# Editing a minibinder against a methylated-DNA-protein-cysteine methyltransferase-related protein

The target was a methylated-DNA-protein-cysteine methyltransferase-related protein from an unclassified Marinomonas.

Target sequence: MSNQAMEQFKLVLFTQLHHIPKGELITYGGLAKRSGQANYARQVGRILKMLPKDTELPWFRVVKSNYEIAFEQDSDAYIRQKTLLEAEGWLIKGQKIKKA

Starting binder: QEELDEEMLRFIAEIVRIALLMEYERDLEENGEELSDEAIKKIFKKVRKKVLKLIRQLLKESGDDENSKDYEQFAEEVLEKRMKEMIRYFKRRQ

Here is the predicted structure of the unmutated complex.
């Protein structure tokens, strides 16, 4: 994929991310598929790390295919994602995300 | 008089910010830390093209392409403001 095509893919990806509703989750692979590149789940993860820390895009609704948080439990990213998911009514136990 | 969706306007502003950060990081890798006014204008021209294309596609798919010109104008205003800020920032670093 060319640099220009990758940049356009990133913008399409952010658009799809914006449309994930409150109280819903999507996997990295699911988001990749909705963004036109079903095999780019790992690339989606790397691209989401490029977002500013104060972004309004709902990065925290993106999870692993087994519906777990991808970040280590002592990391800032884990703490932030857990807090935001709990505010939307999810129960977090370790890495696992469950509907309350 | 424009009655535009506030959430869409916030999204457009966020996308402009993110696209500029990504393009700036690419330019930094190629050209180093110092940016001339011309380099800054080139970055903004590239981002403008990509953002306007995205807006047109998004509004066409949602059936709201009647408002595309108004959302595009908003994006251009955000880009202009940020370009002036970036030019000012780098002039102070001389």

All structures and outcomes here were computed predictions for the binding interface, not measurements.

## Round 1: K50L

With K50L, in the binder's second helix, the model suggested more avid binding than with the starting design. Lysine had lain against target E7, and leucine kept that contact, so a nonpolar side chain apparently served here without the charge. Elsewhere, binder E7 gained a hydrogen bond to target H18, while binder E23 came close to the similarly charged target E7. This design became the baseline.

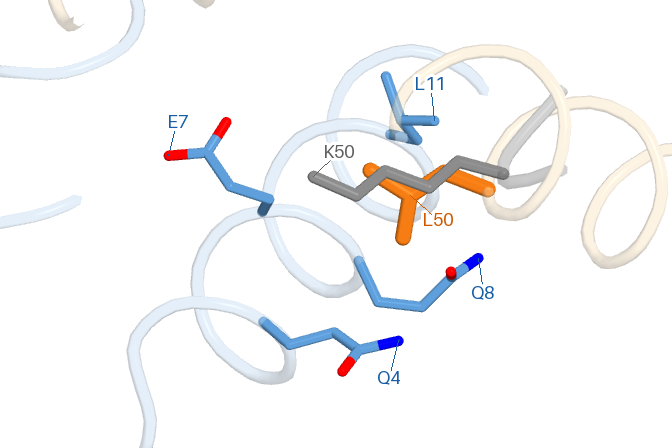
K50L beside target Q4, E7, Q8 and L11, with the old side chain gray, the new one orange and target residues blue. Here and below, any dashes link polar atoms that lie close in one sampled model; the text follows the consensus of the predictions, so the two can differ.

## Round 2: E7D and F11L

The predicted outcome for E7D and F11L, both in the first helix, was a large gain over the baseline. The shorter acid at 7 still touched target H18 and hydrogen-bonded to it. Phenylalanine at 11 had spanned target F14, T15, H18 and L57, whereas leucine met only T15 and H18. Binder E14 now reached target L57, and binder L50 made a backbone hydrogen bond with target Q8.

Smaller side chains may have let the helices settle more closely, though neither edit was tested alone. Both were carried forward.

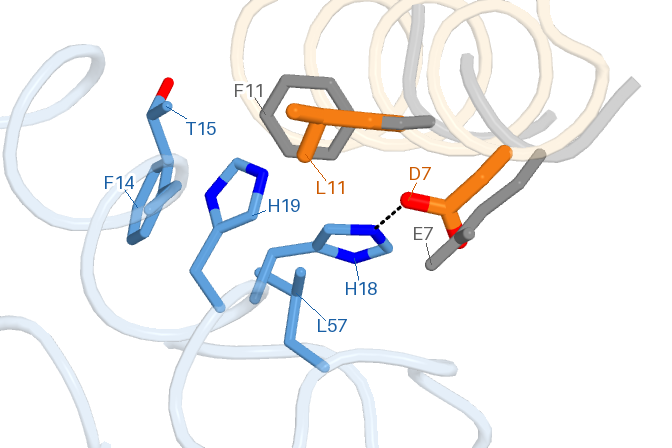
F11L and E7D near target F14, T15, H18, H19 and L57.

## Round 3: Q1S, L54E and Q57R

With Q1S, L54E and Q57R, the binder was expected to bind more tightly. Position 1, at the N terminus, made no lasting target contact before or after. In the second helix, glutamate at 54 preserved leucine's contacts with target L11 and V12 and added a hydrogen bond to T15, a job suited to a carbon stem with a polar tip. Glutamine at 57 had only grazed target Q8, but arginine rested against V12.

Binder R10 also formed a salt bridge with target E56, binder I15 moved from target L11 to T15, and binder D7 kept only its hydrogen bond to target H18. All three edits entered the baseline.

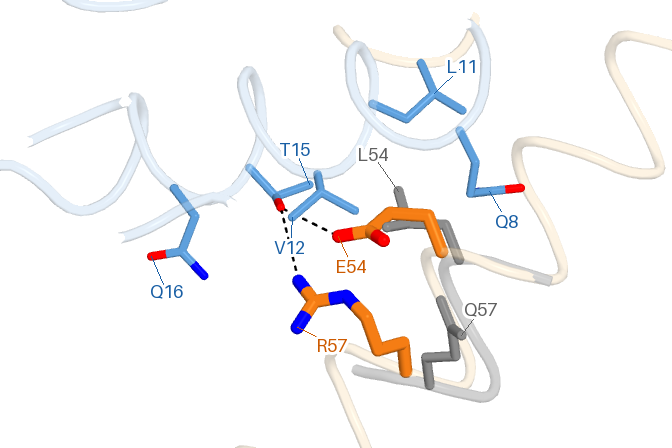
L54E and Q57R with target Q8, L11, V12, T15 and Q16.

## Round 4: K46R

The K46R variant was a weaker predicted binder than the baseline. This second-helix lysine had brushed target E7, and arginine found no regular partner. Binder A19 and M22 gained contacts with target L11 and E7, respectively, but binder E14 lost its hydrogen bond to the target E56 backbone, and binder I18 left target P52 and L57. The cost may have come from that loosening along the target's loop, and K46 stayed.

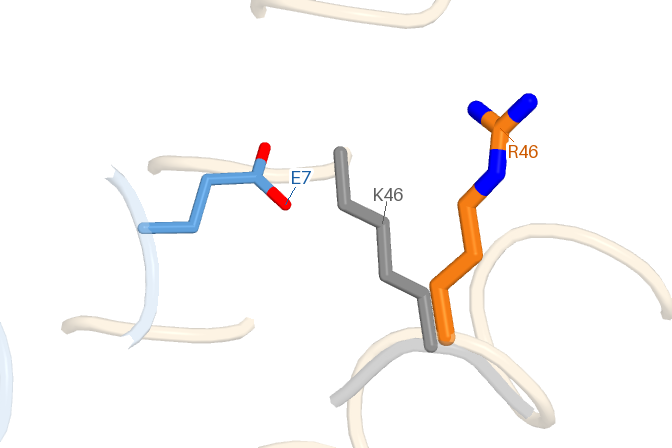
K46R and target E7.

## Round 5: L11S and I15H

With L11S and I15H, the model pointed to far less avid binding. Binder L11 had covered target T15 and H18, with binder I15 also against T15 a helical turn along. The variant could not be placed reliably on the target, so its contacts were unknown. Polar replacements plausibly spoiled a nonpolar patch on the first helix, and both were discarded.

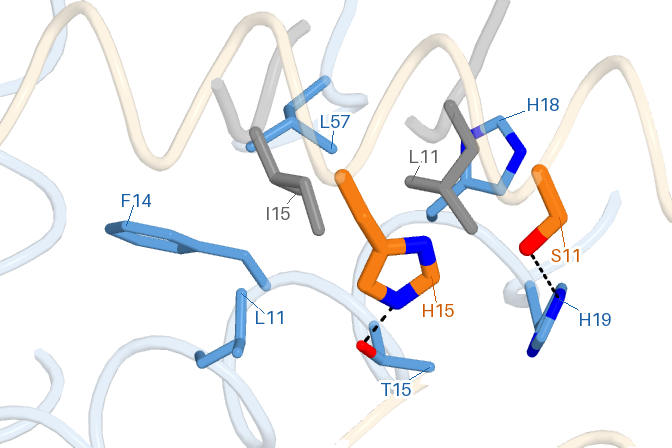
L11S and I15H with target L11, F14, T15, H18, H19 and L57.

## Round 6: E6P

For E6P, the computed comparison with the baseline was a wash. Neither residue engaged the target from this spot early in the first helix, and the only contact change was binder D7 leaning on target H18 again. Proline usually disrupts a helix, but was perhaps tolerated so near its beginning. The baseline kept E6.

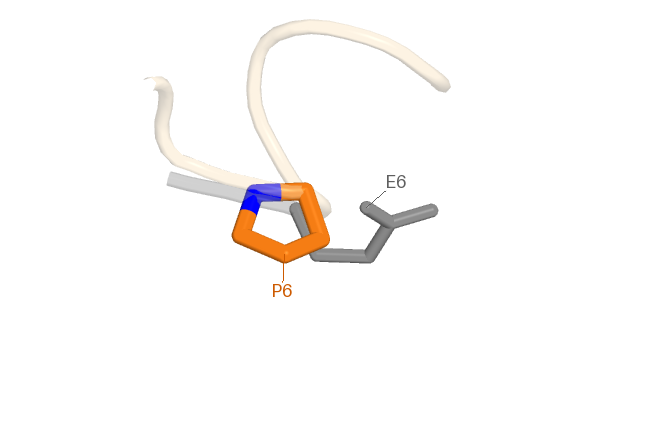
E6P, with no target residue near enough to be drawn.

## Round 7: L11V, I15Q and R26Q

With L11V, I15Q and R26Q, the binder was expected to bind far less tightly, and no dependable complex emerged. Valine shortened the side chain that had met target T15 and H18, and glutamine put an amide where isoleucine had touched T15. Further along the first helix, R26Q removed a salt bridge to target E7, though also a positive charge near target K10. The shared edited positions with round 5 pointed to 11 and 15, without isolating either. None was kept.

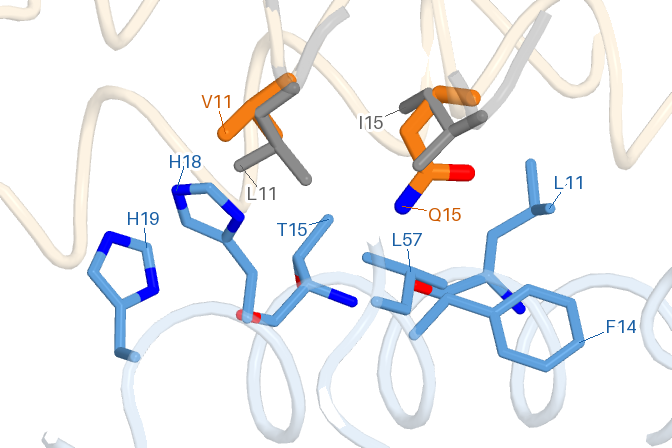
L11V and I15Q, laid onto the earlier design's pose, near target L11, F14, T15, H18 and L57.

## Round 8: E23D and L50V

The variant carrying E23D and L50V was predicted to be a much weaker binder. Its position on the target was uncertain. Aspartate at 23 retained the negative charge that had sat near target E7. At 50, leucine had lain across target E7 and Q8, and valine, being shorter and less comfortable in a helix, may have supported that contact poorly. The two effects could not be separated, and both edits were dropped.

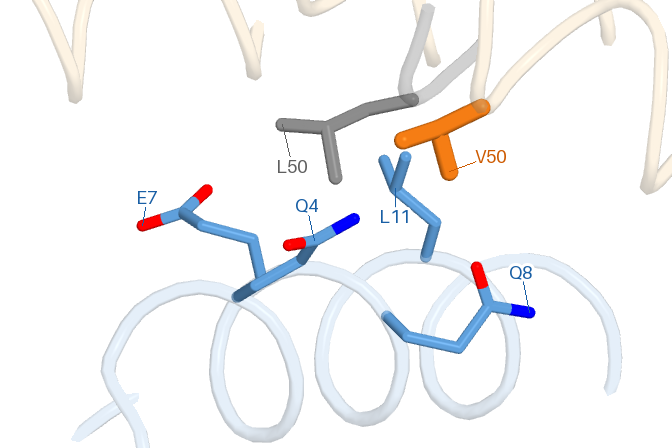
L50V beside target Q4, E7, Q8 and L11.

## Round 9: E14L

With E14L alone, modelled binding was far less avid, and the binder had no trustworthy placement. From the first helix, glutamate had hydrogen-bonded to target T55 and the backbone of E56 while resting against L57. Leucine could offer nonpolar contact but accept no hydrogen bonds through its side chain, which probably left the target's loop without an anchor. E14 remained.

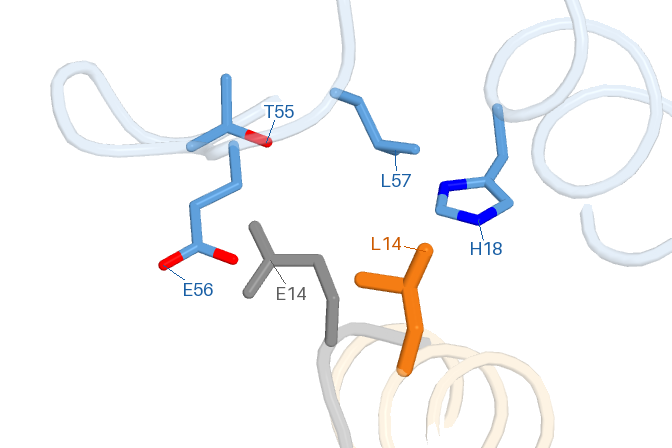
E14L with target H18, T55, E56 and L57.

## Round 10: R26Y and E54R

R26Y with E54R came out as a predicted loss against the baseline. Tyrosine at 26 gave up the salt bridge to target E7 and made no persistent contact. Arginine at 54 still lay against target L11 and V12 but lost T15, hydrogen bond included. Binder I15 shifted from target T15 to L11 and binder R57 left target V12, while binder D7 regained packing against target H18. Either lost polar interaction could have mattered, and neither edit was retained.

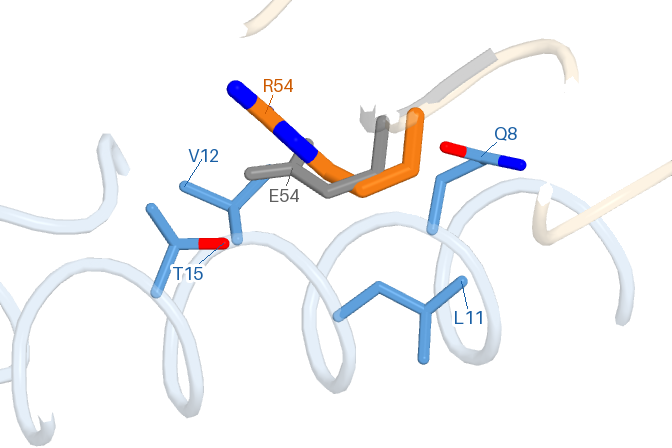
E54R near target Q8, L11, V12 and T15.

## Round 11: E14F

With E14F, the binder was expected to bind far less tightly. Again the model gave no reliable arrangement of the complex. Like leucine, an aromatic ring could not replace glutamate's hydrogen bonds to target T55 and the E56 backbone. The two results together suggested that this site needed a polar acceptor more than nonpolar bulk near target L57, and the baseline stood.

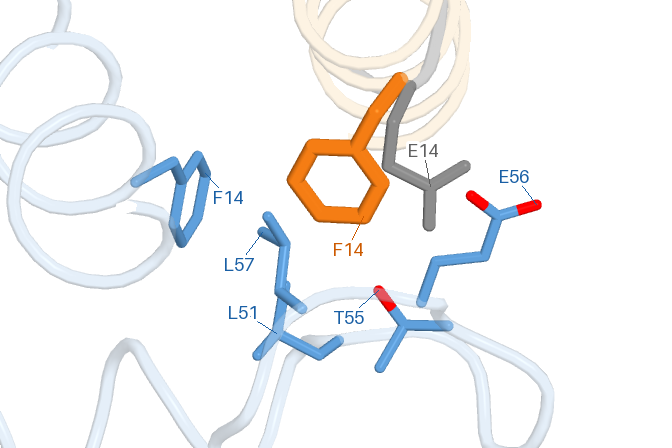
E14F, laid onto the earlier design's pose, near target F14, L51, T55, E56 and L57.

## Round 12: D7E, L50M and E54Q

The D7E, L50M and E54Q variant was a far weaker binder in the prediction, with no well-defined binding mode. The edits lengthened the acid bonded to target H18, put a more flexible chain against target E7 and Q8, and neutralized the partner of target T15. Each looked conservative, and glutamate at 7 had bonded to H18 earlier, so the known contacts did not explain so large a drop. All were set aside.

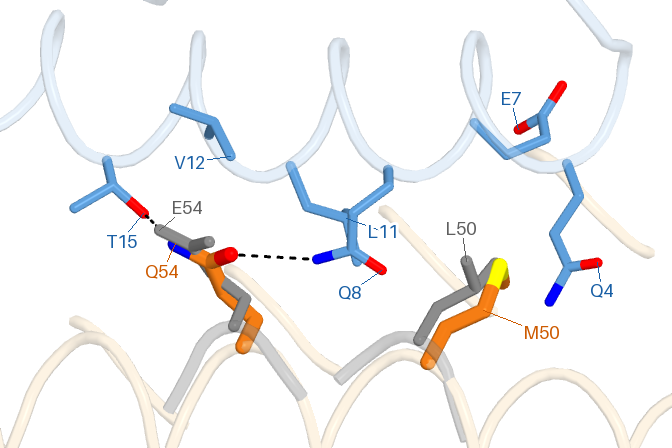
E54Q and L50M with target Q4, E7, Q8, L11, V12 and T15.

## Round 13: K46R, R57F and E61N

With K46R, R57F and E61N, all in the second helix, the model suggested much less avid binding. The original residues had brushed target E7, rested on V12 and skimmed Q16, respectively, and none of their replacements held a target contact. The salt bridge from binder R10 to target E56 also went, as did binder I15's contact with target T15. K46R had been unfavorable alone, so the drop could not simply be assigned to phenylalanine. The baseline was unchanged.

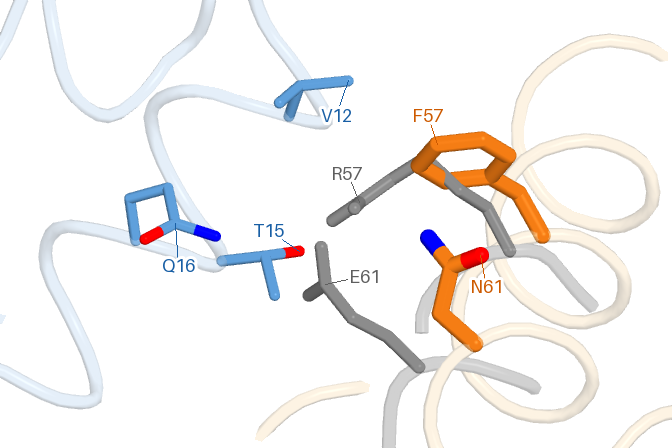
R57F and E61N near target V12, T15 and Q16.

## Round 14: A19T, E23R and E54N

The computed outcome for A19T, E23R and E54N was a large loss. In the first helix, threonine at 19 made fuller contact with target L11 than alanine had, and arginine at 23 removed the like-charge pairing with target E7 but scarcely reached it. Asparagine at 54 kept target L11 and the hydrogen bond to T15, yet lost its packing against V12 and T15.

Binder R10 lost its salt bridge, binder I15 left target T15, and binder L50 lost its backbone hydrogen bond with target Q8. A hydrogen bond from 54 was apparently not enough to hold the arrangement together. No edit was kept.

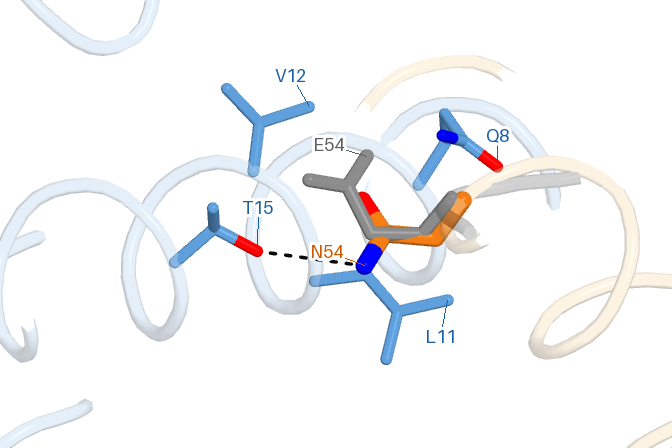
E54N beside target Q8, L11, V12 and T15.

## Round 15: D7S, R17M and E23D

With D7S, R17M and E23D, all in the first helix, the binder was expected to bind far less tightly and could not be positioned with confidence. Binder R17 had lain against target P52 and formed a salt bridge with D54; methionine could imitate its stem but not its charge. Serine may have been too short to reach target H18, and E23D again left an acid at the position near target E7. Any of these could have contributed, and none went forward.

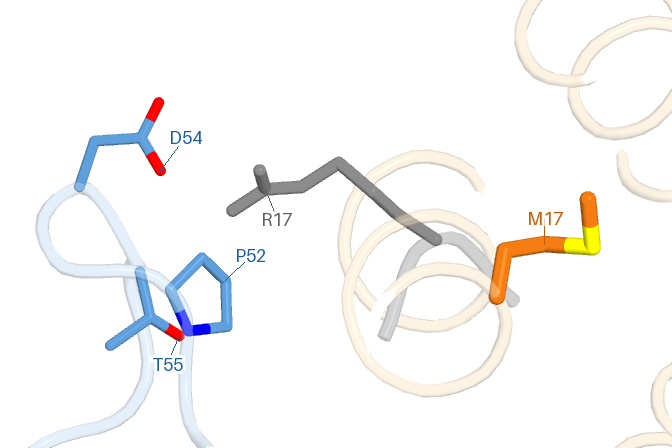
R17M, laid onto the earlier design's pose, with target P52, D54 and T55.

## Round 16: R57T

On its own, R57T gave a weaker predicted binder. Threonine lost arginine's contact with target V12, as phenylalanine had, suggesting that a long, flexible side chain was needed to reach it. Elsewhere, binder D7 regained packing against target H18, and the salt bridge between binder R10 and target E56 disappeared. R57 stayed.

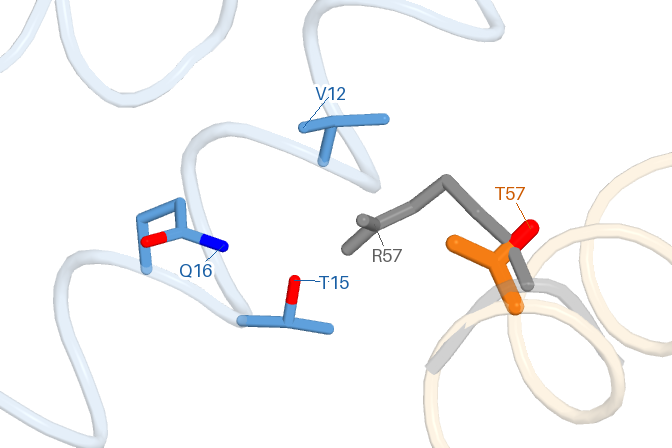
R57T near target V12, T15 and Q16.

## Round 17: K53R

With K53R, the binder was modelled to bind much as before. Both long, basic side chains lay against target Q8 from the second helix. The bridge from binder R10 to target E56 vanished here too, at no evident cost, so its loss was probably not the main cause of the earlier drops. The baseline kept K53.

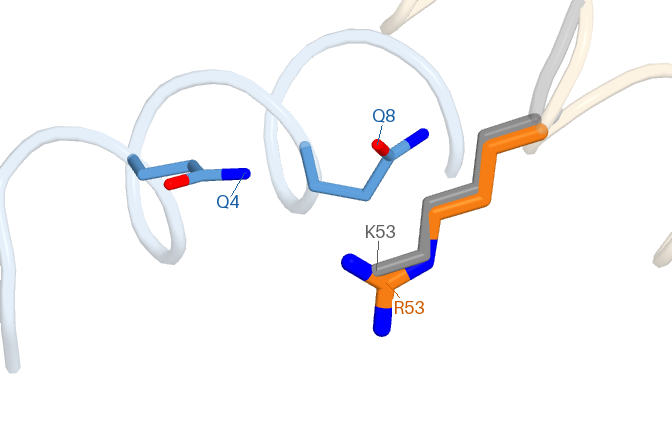
K53R with target Q4 and Q8.

## Round 18: K49L

For K49L, the predicted result was essentially no change. This second-helix lysine had only glanced off target Q4, and leucine made no regular contact. With little to lose or gain at this edge of the interface, the edit was not adopted.

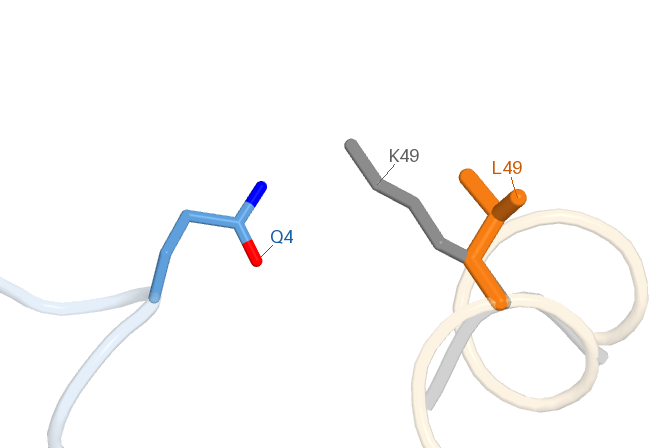
K49L and target Q4.

## The final design and what the target wanted

The best design was the one from round 3, carrying Q1S, E7D, F11L, K50L, L54E and Q57R. It was predicted to bind far better than the start, with a confidently modelled interface.

Final binder: SEELDEDMLRLIAEIVRIALLMEYERDLEENGEELSDEAIKKIFKKVRKLVLKEIRRLLKESGDDENSKDYEQFAEEVLEKRMKEMIRYFKRRQ

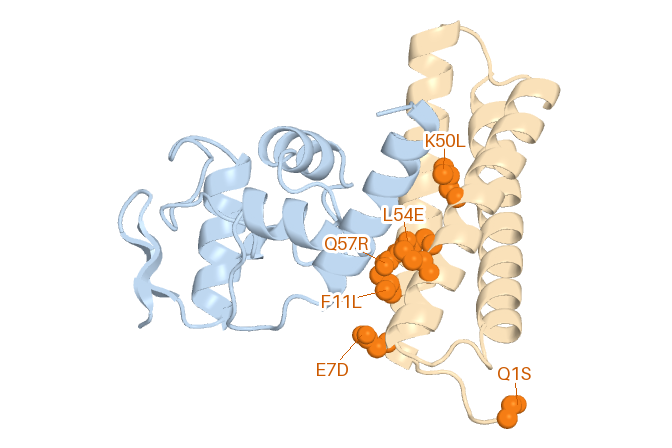
The whole final complex, with the target pale blue, the binder pale orange and side chains that differ from the start as orange spheres.

Along the binder's first helix, the predictions favored polar anchors around a nonpolar strip. Glutamate at 14, bonded to target T55 and the E56 backbone, had the clearest support. D7 paired with target H18, R17 with target D54 and R26 with target E7, although these were only edited in combination. Binder L11 and I15 covered target T15, with L11 also reaching H18. Binder I18, L21 and M22 lay over the surface formed by target F14, M50, L51, P52 and L57, but were never varied.

On the second helix, the predictions favored leucine at 50 against target E7 and Q8, glutamate at 54 to lie across target L11 and V12 while bonding to T15, and arginine at 57 to reach target V12. Either lysine or arginine served at 53, and positions 6 and 49 tolerated the edits tried.

The predictions argued against leucine or phenylalanine at 14, arginine at 46 and threonine at 57. Less directly, because other edits came along, they also disfavored polar or smaller residues at 11 and 15 and replacing the leucine at 50 or the glutamate at 54.